The nanobody covered a surface built from a helix, several strands and the neighboring loops of a helix-turn-helix domain-containing protein from Halobacteria. The structures and every effect on binding described here were a prediction model's estimates, and none was measured.

Target sequence: MVEIYEQEEASIDETDIQFAIDQGRGVKTEFYPTIPEDPKKLAITACALANNGGGQILLGVDRSGNKIGVDDSAIEEKAKEVLNQNLKRRLDRKYVSSTVEIGDSNIVLLMIDRYKKYPLTADGRFYIRHQDEDHLLNPHEVWELMNTSIGAMDSGEE

Starting nanobody, numbered sequentially along the chain: EVQLVESGGGLVQAGGSLRLSCAASGSISERSPIGWYRQAPGKQRVVVASIFGVGMPLYSNSVKGRFTISRDNAKNTVYLQMNSLKPEDTAVYYCWLINERLRRYWGQGTQVTVSS

Structure prediction before any mutation:
Amino acid sequence: MVEIYEQEEASIDETDIQFAIDQGRGVKTEFYPTIPEDPKKLAITACALANNGGGQILLGVDRSGNKIGVDDSAIEEKAKEVLNQNLKRRLDRKYVSSTVEIGDSNIVLLMIDRYKKYPLTADGRFYIRHQDEDHLLNPHEVWELMNTSIGAMDSGEE
Amino acid sequence: EVQLVESGGGLVQAGGSLRLSCAASGSISERSPIGWYRQAPGKQRVVVASIFGVGMPLYSNSVKGRFTISRDNAKNTVYLQMNSLKPEDTAVYYCWLINERLRRYWGQGTQVTVSS
């Protein structure tokens, strides 16, 4: 007996990629043609998104939203390694990643959840997404973020 | 292992409102991406709205400002409030989720028809 009615097993697909592209670069979305020359920039973006409500990152999309593609799945694994090594307080899964083949191109989608209890750091610093930029917080802004995060904790868990 | 059942579709006049519900059986992680597709006759399926974890919702540009996605974790239910409906919103609407093993599930869909 099958209580689960699953017509097709599929993960993230091109409709999710187009949805992300259509968001445009901004508070919730960033595009990279590939992993940056300084890979820590990717972690900074993930940190900034997580500190401002979560969001998503596309690899294989230029700044104008054109699909230019990346190499195969090795890029996804390298991106995961960068995030896992550079984001502090990763006690549970804070992102979902997937590589989607579209035509002859591969595009990587990283879905970044909001921090749960405490804001994240990247490379020892706090960032918050502001419009289409990853804003480095000064000490007063860090104080504000910490006070807001403590008061805004949903369930008080963790 | 997760079953999704959509409801709340129907026929409505342009400018009207509908609220879709998606009841999930089984355990849904708070962090699972959850959302809605729609598919109009002869067209490709498109994502309408999504929530990832406890983050802010995302919407397609065609529905932004008119539709609101929400979830009630206590009831294991996801909603799509659709206001200011237009004939081009006519489609079968599917809720979906992606589990922690990156497998996507969706239900049978619910028809929404917006008449002029």
């Amino acid at each position: 007996m099958v209580e689960i009615y699953e017509q097709e097993e599929a993960s993230i697909d091109e409709t999710d990629i187009q949805f992300a592209i259509d968001q445009g670069r901004g508070v919730k979305t960033e595009f990279y043609p590939t992993i940056p020359e300084d890979p820590k920039k990717l972690a900074i973006t993930a940190c900034a998104l997580a500190n401002n409500g979560g969001g998503q990152i596309l690899l294989g999309v230029d700044r104008s939203g054109n699909k230019i593609g990346v190499d195969d799945s090795a890029i996804e694994e390298k991106a995961k390694e960068v995030l896992n090594q550079n984001l502090k307080r990763r006690l549970d899964r804070k992102y979902v990643s997937s590589t989607v083949e579209i035509g002859d191109s591969n595009i990587v989608l990283l879905m970044i959840d909001r921090y749960k209890k405490y804001p994240l750091t990247a490379d020892g610093r706090f960032y918050i997404r502001h419009q289409d930029e990853d804003h480095l917080l000064n000490p007063h802004e860090v104080w504000e973020l910490m006070n807001t995060s403590i008061g805004a904790m949903d369930s008080g868990e963790e | 292992e997760v079953q999704l059942v959509e409801s709340g579709g129907g026929l409505v006049q342009a400018g009207g409102s509908l609220r879709l519900s998606c009841a999930a059986s089984g355990s849904i992680s708070e962090r699972s991406p959850i959302g809605w597709y729609r598919q109009a006759p002869g067209k490709q399926r498109v994502v309408v709205a999504s929530i990832f974890g406890v983050g802010m919702p995302l919407y397609s540009n065609s529905v932004k400002g008119r539709f609101t996605i929400s979830r009630d974790n206590a009831k294991n239910t996801v909603y799509l409030q659709m206001n200011s409906l237009k004939p081009e919103d006519t489609a079968v609407y599917y809720c979906w989720l992606i589990n922690e093993r990156l497998r996507r599930y969706w239900g049978q869909g619910t028809q929404v028809t917006v008449s002029s």

On the target, the helix presented Asp16, Phe19 and Gln23, the strands exposed Val96 and Met111, and the adjoining loops carried charged residues such as Lys28, Arg93 and Asp113. Each candidate was compared with its parent, the best design up to that point.

## Candidate 1

Gly55→Ser + Tyr59→Arg + Leu102→Ile had a strongly negative predicted effect. In the parent, Gly55 of CDR2 had grazed the target, the Tyr59 backbone had hydrogen-bonded to target Gln23, and Leu102 of CDR3 had rested on target Val96. The candidate could not be placed reliably, so no single change could be blamed.

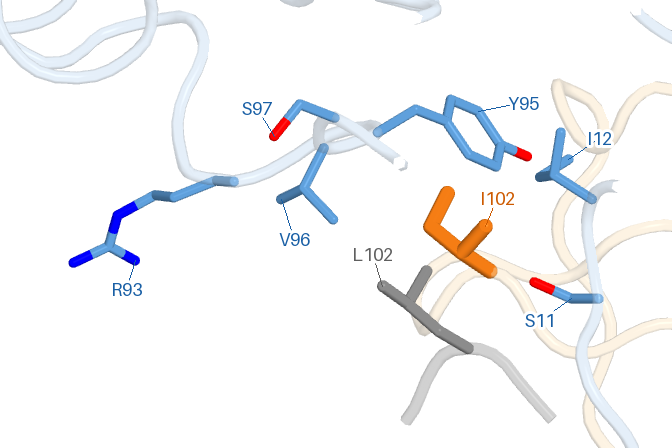
Leu102→Ile near target Ser11, Ile12 and Val96, with the old side chain gray, the new one orange and target residues blue. In every panel, a dashed line is a polar contact in that particular model; the text goes by what most predictions agree on, which may be fewer bonds.

## Candidate 2

Glu30→Leu + Tyr59→Ser + Arg104→Tyr was computed to be highly unfavorable. Glu30 had only brushed target Lys116, and Tyr59 had bonded through its backbone, but Arg104 of CDR3 had formed a salt bridge with target Asp16. Tyrosine cannot supply that charge, a plausible cost, although no dependable complex emerged to confirm it.

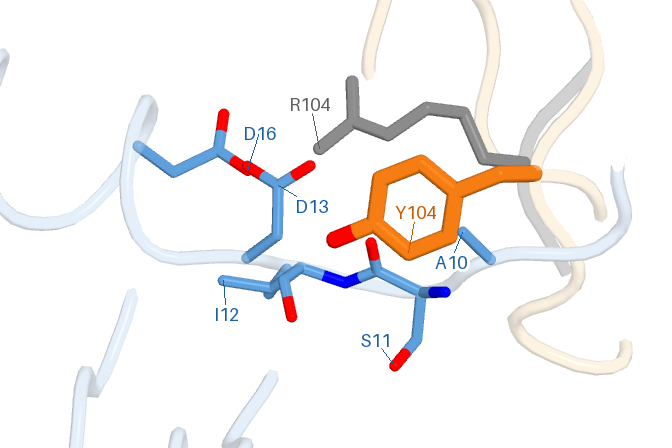
Arg104→Tyr, overlaid on the parent's pose, near target Ser11, Asp13 and Asp16.

## Candidate 3

For Gly53→Ser + Asn99→Thr, the predicted effect was strongly negative. The binder's Gly53 in CDR2 had scarcely reached target Asp113, Asn99 in CDR3 had no lasting contact, and the candidate's placement was uncertain. The contacts offered no explanation, though the loops' shapes may have depended on these residues.

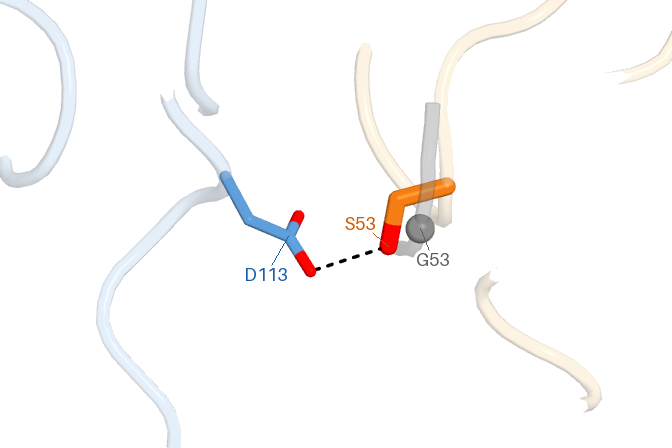
The binder's Gly53→Ser beside target Asp113.

## Candidate 4

Arg31→Asp was computed to be favorable, and this candidate became the parent. In CDR1, arginine had paired with target Asp113 while lying near the like charge of target Lys94. Aspartate paired with target Arg93 and lay near Asp113 instead.

Both residues thus met attraction and repulsion. The acid probably fitted better because this patch of the target, which also includes Arg114 and Lys116, is mostly basic.

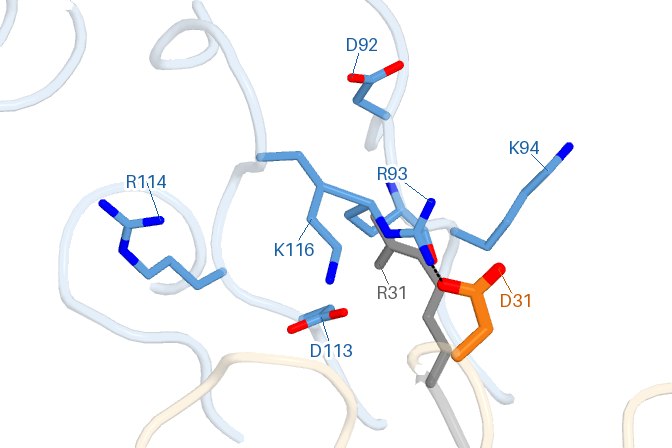
Arg31→Asp among target Arg93, Lys94, Asp113 and Lys116.

## Candidate 5

A large negative effect was predicted for Ile98→Asp + Arg103→Ile + Tyr105→Phe, all in CDR3. Ile98 had leaned on target Ser11, while the other two had skimmed the target around Glu6. No trustworthy pose was found. Placing a charge where a nonpolar side chain had packed may have hurt, but that change was not isolated.

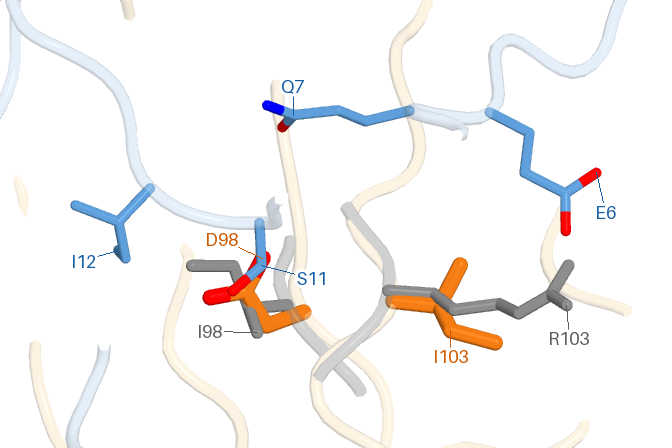
Ile98→Asp and Arg103→Ile, overlaid on the parent's pose, near target Glu6, Ser11 and Ile12.

## Candidate 6

Pro33→Leu + Met56→Gln + Arg104→Pro was computed to be very unfavorable. Pro33 had lain against target Val96 and Met111, Met56 against target Lys28, and Arg104 had engaged target Ser11 and Asp16. The new complex was too uncertain to read. Proline at 104 removed both the positive charge and the backbone NH, making it a reasonable suspect.

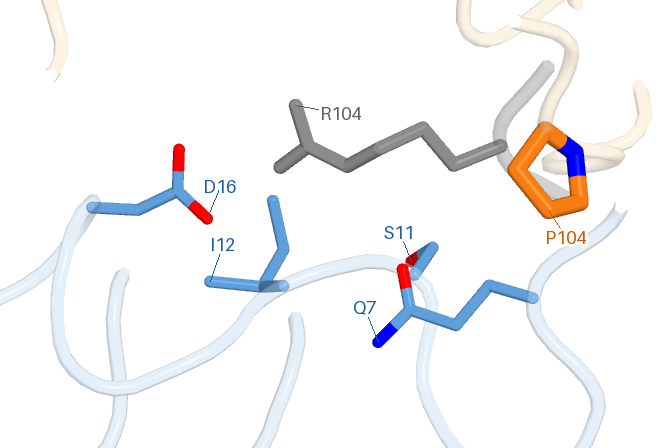
Arg104→Pro, overlaid on the parent's pose, near target Ser11 and Asp16.

## Candidate 7

The predicted effect of Met56→Asn + Leu102→Thr was positive, and both changes were carried forward. Asn56 kept the backbone hydrogen bond to target Gly53 but gave up methionine's packing on target Lys28. Thr102 lost leucine's backbone bond to target Ser11 and only grazed the surface.

Elsewhere, framework Trp106 reached target Glu9, while Ile98 and Arg104 lost contacts with Ser11. Smaller polar residues may have suited these sites, but the contacts did not clearly account for the gain.

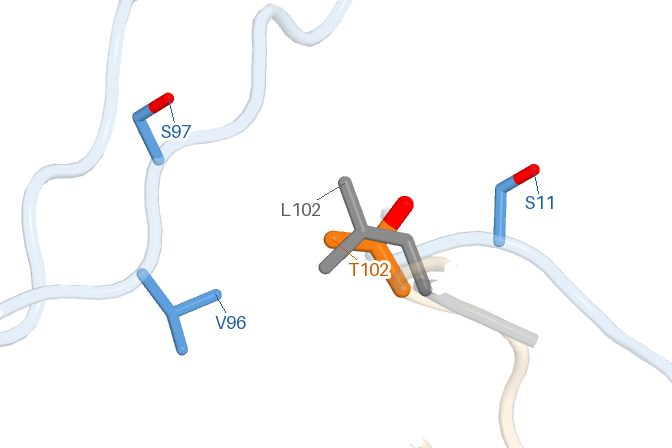
Leu102→Thr near target Ser11, Val96 and Ser97.

## Candidate 8

Pro33→Arg + Gly55→Asp + Pro57→Ile was computed to be roughly neutral, and the parent was retained. Arg33 still touched target Met111 but no longer Val96. Ile57 lost proline's backbone bond to target Lys28, which the Asp55 backbone took up in place of its bond to target Asp113.

Binder Val54 and Asn56 also lost backbone bonds, while Thr102 settled against target Val96. Gains and losses may have offset each other.

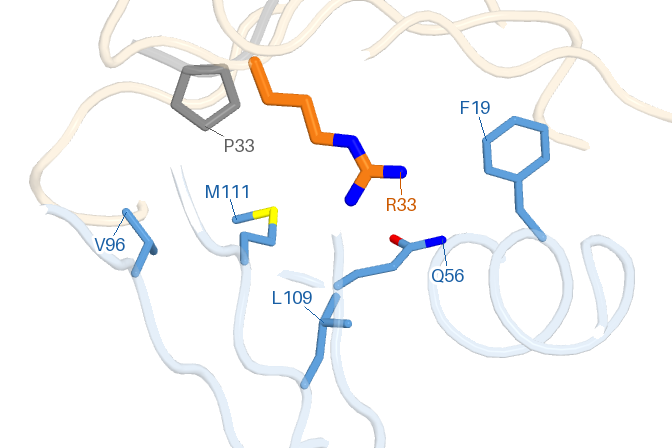
Pro33→Arg near target Val96, Leu109 and Met111.

## Candidate 9

Val54→Pro + Gly55→Asp + Ile98→Leu gave a strongly negative predicted effect. The pose shifted, and positions 54 and 55 both lost their backbone bonds to target Asp113. Residue 98 moved from target Ile12 to Met111, and binder Asp31 exchanged target Lys116 for Arg114 as its partner. Disruption of the CDR2 turn seemed the likeliest cause.

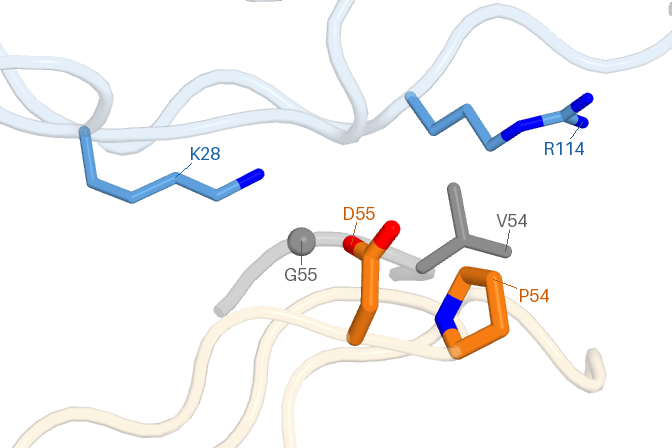
Val54→Pro and Gly55→Asp near target Lys28 and Arg114, with the parent overlaid on the new pose.

## Candidate 10

Ser50→Leu + Gly53→Asn + Glu100→Leu was computed to be unfavorable. All three original residues had made only glancing contact. Leu50 now packed against target Phe19 and Met111, and Leu100 against target Lys94, Tyr95, Val96 and Asp113, while Asn53 brushed target Arg114.

Binder Glu30 and Asp31 also gained salt bridges, but Val54 lost its hold on target Asp113 and Arg114. The added bulk apparently did not make up for unseating CDR2.

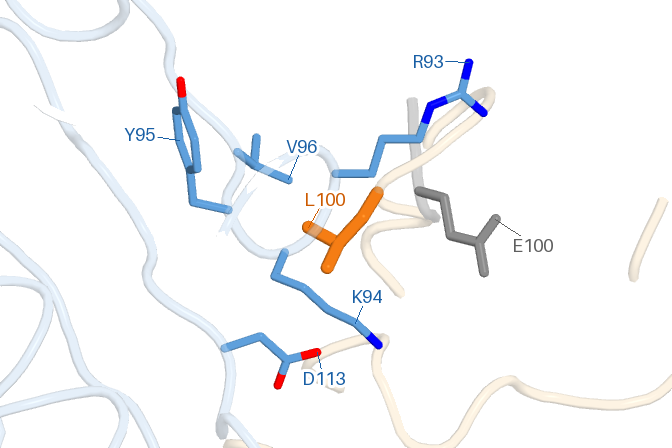
Glu100→Leu near target Lys94, Tyr95, Val96 and Asp113, with the parent overlaid on the new pose.

## Candidate 11

On its own, Gly55→Asp had a negative predicted effect. The aspartate formed a salt bridge with target Arg114, but the glycine's backbone bond to target Asp113 disappeared, as did Val54's contacts with both residues.

Those backbone bonds seemed to be worth more than the new charge pair. Candidate 8 had absorbed the same change, perhaps because its other changes let the loop rearrange.

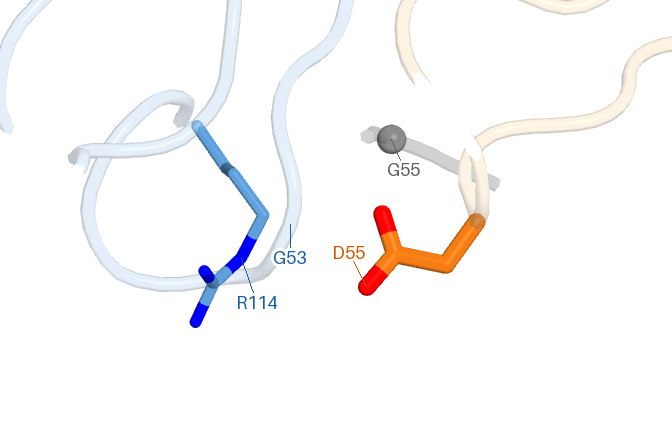
Gly55→Asp near target Gly53 and Arg114, with the parent overlaid on the new pose.

## Candidate 12

Pro33→Trp + Tyr59→Lys + Ile98→Thr was computed to be favorable and supplied the next parent. Where proline had touched target Val96 and Met111, tryptophan spread across target Ile12, Leu109 and Met111. Thr98 eased away from Ile12, and Lys59 preserved the backbone bond to target Gln23.

A broad aromatic ring suits such a nonpolar patch, and the smaller threonine may have made room for it. The individual contributions were not separated.

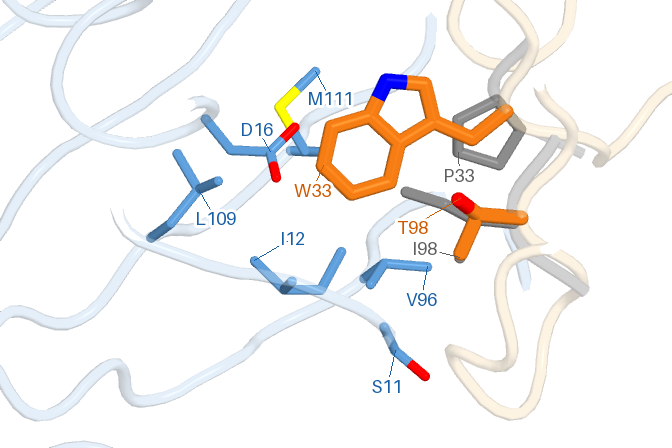
Pro33→Trp and Ile98→Thr near target Ile12, Leu109 and Met111.

## Candidate 13

With Gly55→Asp + Thr98→Leu, the predicted effect was strongly negative, and no reliable pose remained. Gly55 had bonded to target Asp113, and Thr98 had lightly touched target Ser11 and Ile12. The aspartate had already been costly alone, and leucine may have added crowding beside the binder's Trp33.

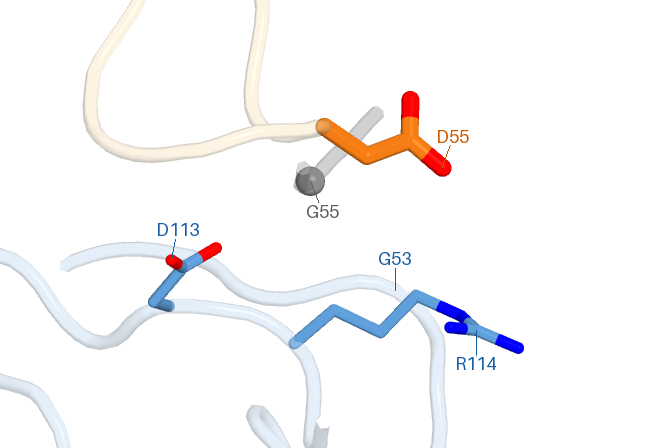
Gly55→Asp near target Gly53, Asp113 and Arg114.

## Candidate 14

The single change Val54→Pro was computed to be highly unfavorable. Valine had hydrogen-bonded through its backbone to target Asp113 and packed against target Arg114 and Lys116. Proline kept only the Arg114 contact, and neighboring Gly55 lost its bond to Asp113 too.

Proline has no backbone NH to donate and restricts the turn, which probably explained this result and contributed to that of candidate 9.

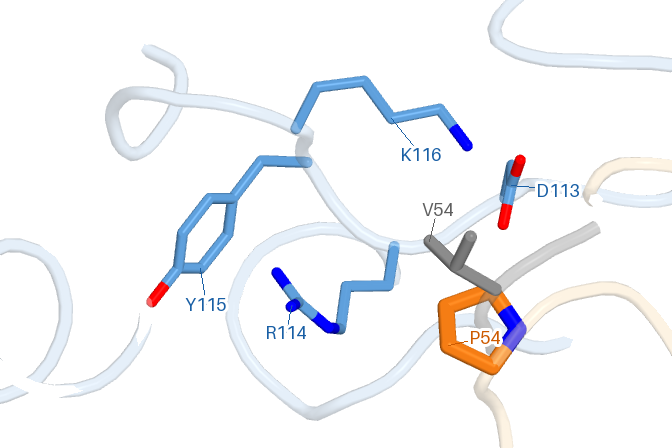
Val54→Pro beside target Asp113, Arg114 and Lys116.

## Candidate 15

A negative effect was predicted for Trp33→Arg + Ile34→Leu + Lys59→Tyr. Arginine only skimmed target Ile12 and Met111 and left Leu109 uncovered. Position 34 made no steady contact either way, and Tyr59 kept the backbone bond to target Gln23.

Loss of the tryptophan's packing was the likeliest cause. In candidate 8, arginine had replaced only a small proline, with less to lose.

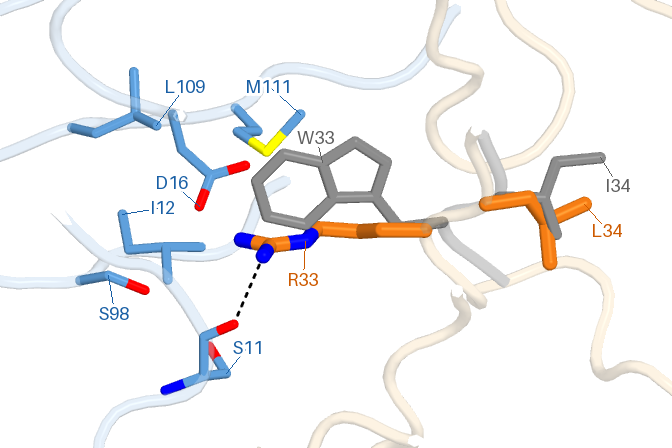
Trp33→Arg and Ile34→Leu near target Ile12, Leu109 and Met111.

## Candidate 16

Asp31→Leu + Asn56→Met + Lys59→Tyr was computed to be unfavorable. Leu31 lay against target Arg93, Lys94 and Val96, escaping the repulsion from target Asp113 but giving up the salt bridge with target Lys116. Met56 regained contact with target Lys28, and position 59 kept its backbone bond.

Binder Val54 lost contact with target Arg114, and Asn61 its bond to target Asp22. Removing the acid from a basic patch plausibly contributed, in line with candidate 4.

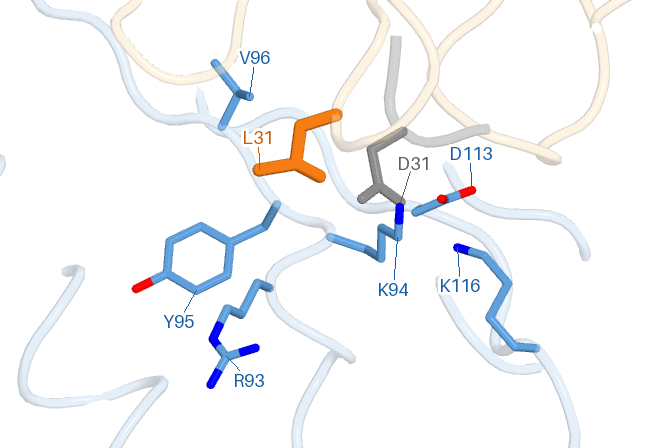
Asp31→Leu among target Arg93, Lys94, Val96 and Lys116.

## The resulting design

Candidate 12 was the best overall, carrying Arg31→Asp + Pro33→Trp + Met56→Asn + Tyr59→Lys + Ile98→Thr + Leu102→Thr. It was computed to be far more favorable than the starting nanobody, with a confidently modelled interface.

Final sequence: EVQLVESGGGLVQAGGSLRLSCAASGSISEDSWIGWYRQAPGKQRVVVASIFGVGNPLKSNSVKGRFTISRDNAKNTVYLQMNSLKPEDTAVYYCWLTNERTRRYWGQGTQVTVSS

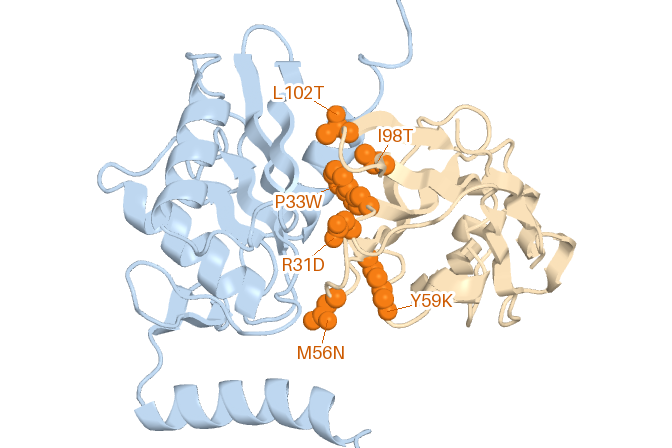
The whole final complex, with the target pale blue, the binder pale orange and side chains that differ from the start as orange spheres.

## What the predictions favored

The predictions favored nonpolar cover for the target's exposed hydrophobic residues. Binder Trp33 lay over Ile12, Leu109 and Met111, Phe52 over Tyr95, Val96 and Met111, and Val47 and Leu58 against Phe19. Around these, complementary charges fitted: an acid at binder position 31 faced the basic patch, while Arg45 and Arg104 paired with target Asp13 and Asp16. Phe52, Val47, Leu58 and Arg45 were never varied, so their roles rested on contacts alone.

CDR2 appeared to matter largely through its backbone, with Val54 and Gly55 bonding to target Asp113, Asn56 to Gly53, Pro57 to Lys28 and Lys59 to Gln23. Small polar residues at binder positions 56, 98 and 102 accompanied predicted gains, though only in combinations.

The clearest changes to avoid were proline at 54 and aspartate at 55. Replacing the binder's Gly53, Trp33 or Arg104 was also disfavored, on the weaker evidence of combined changes. Extra packing or a new salt bridge brought no predicted gain when the CDR2 turn lost its hold on target Asp113.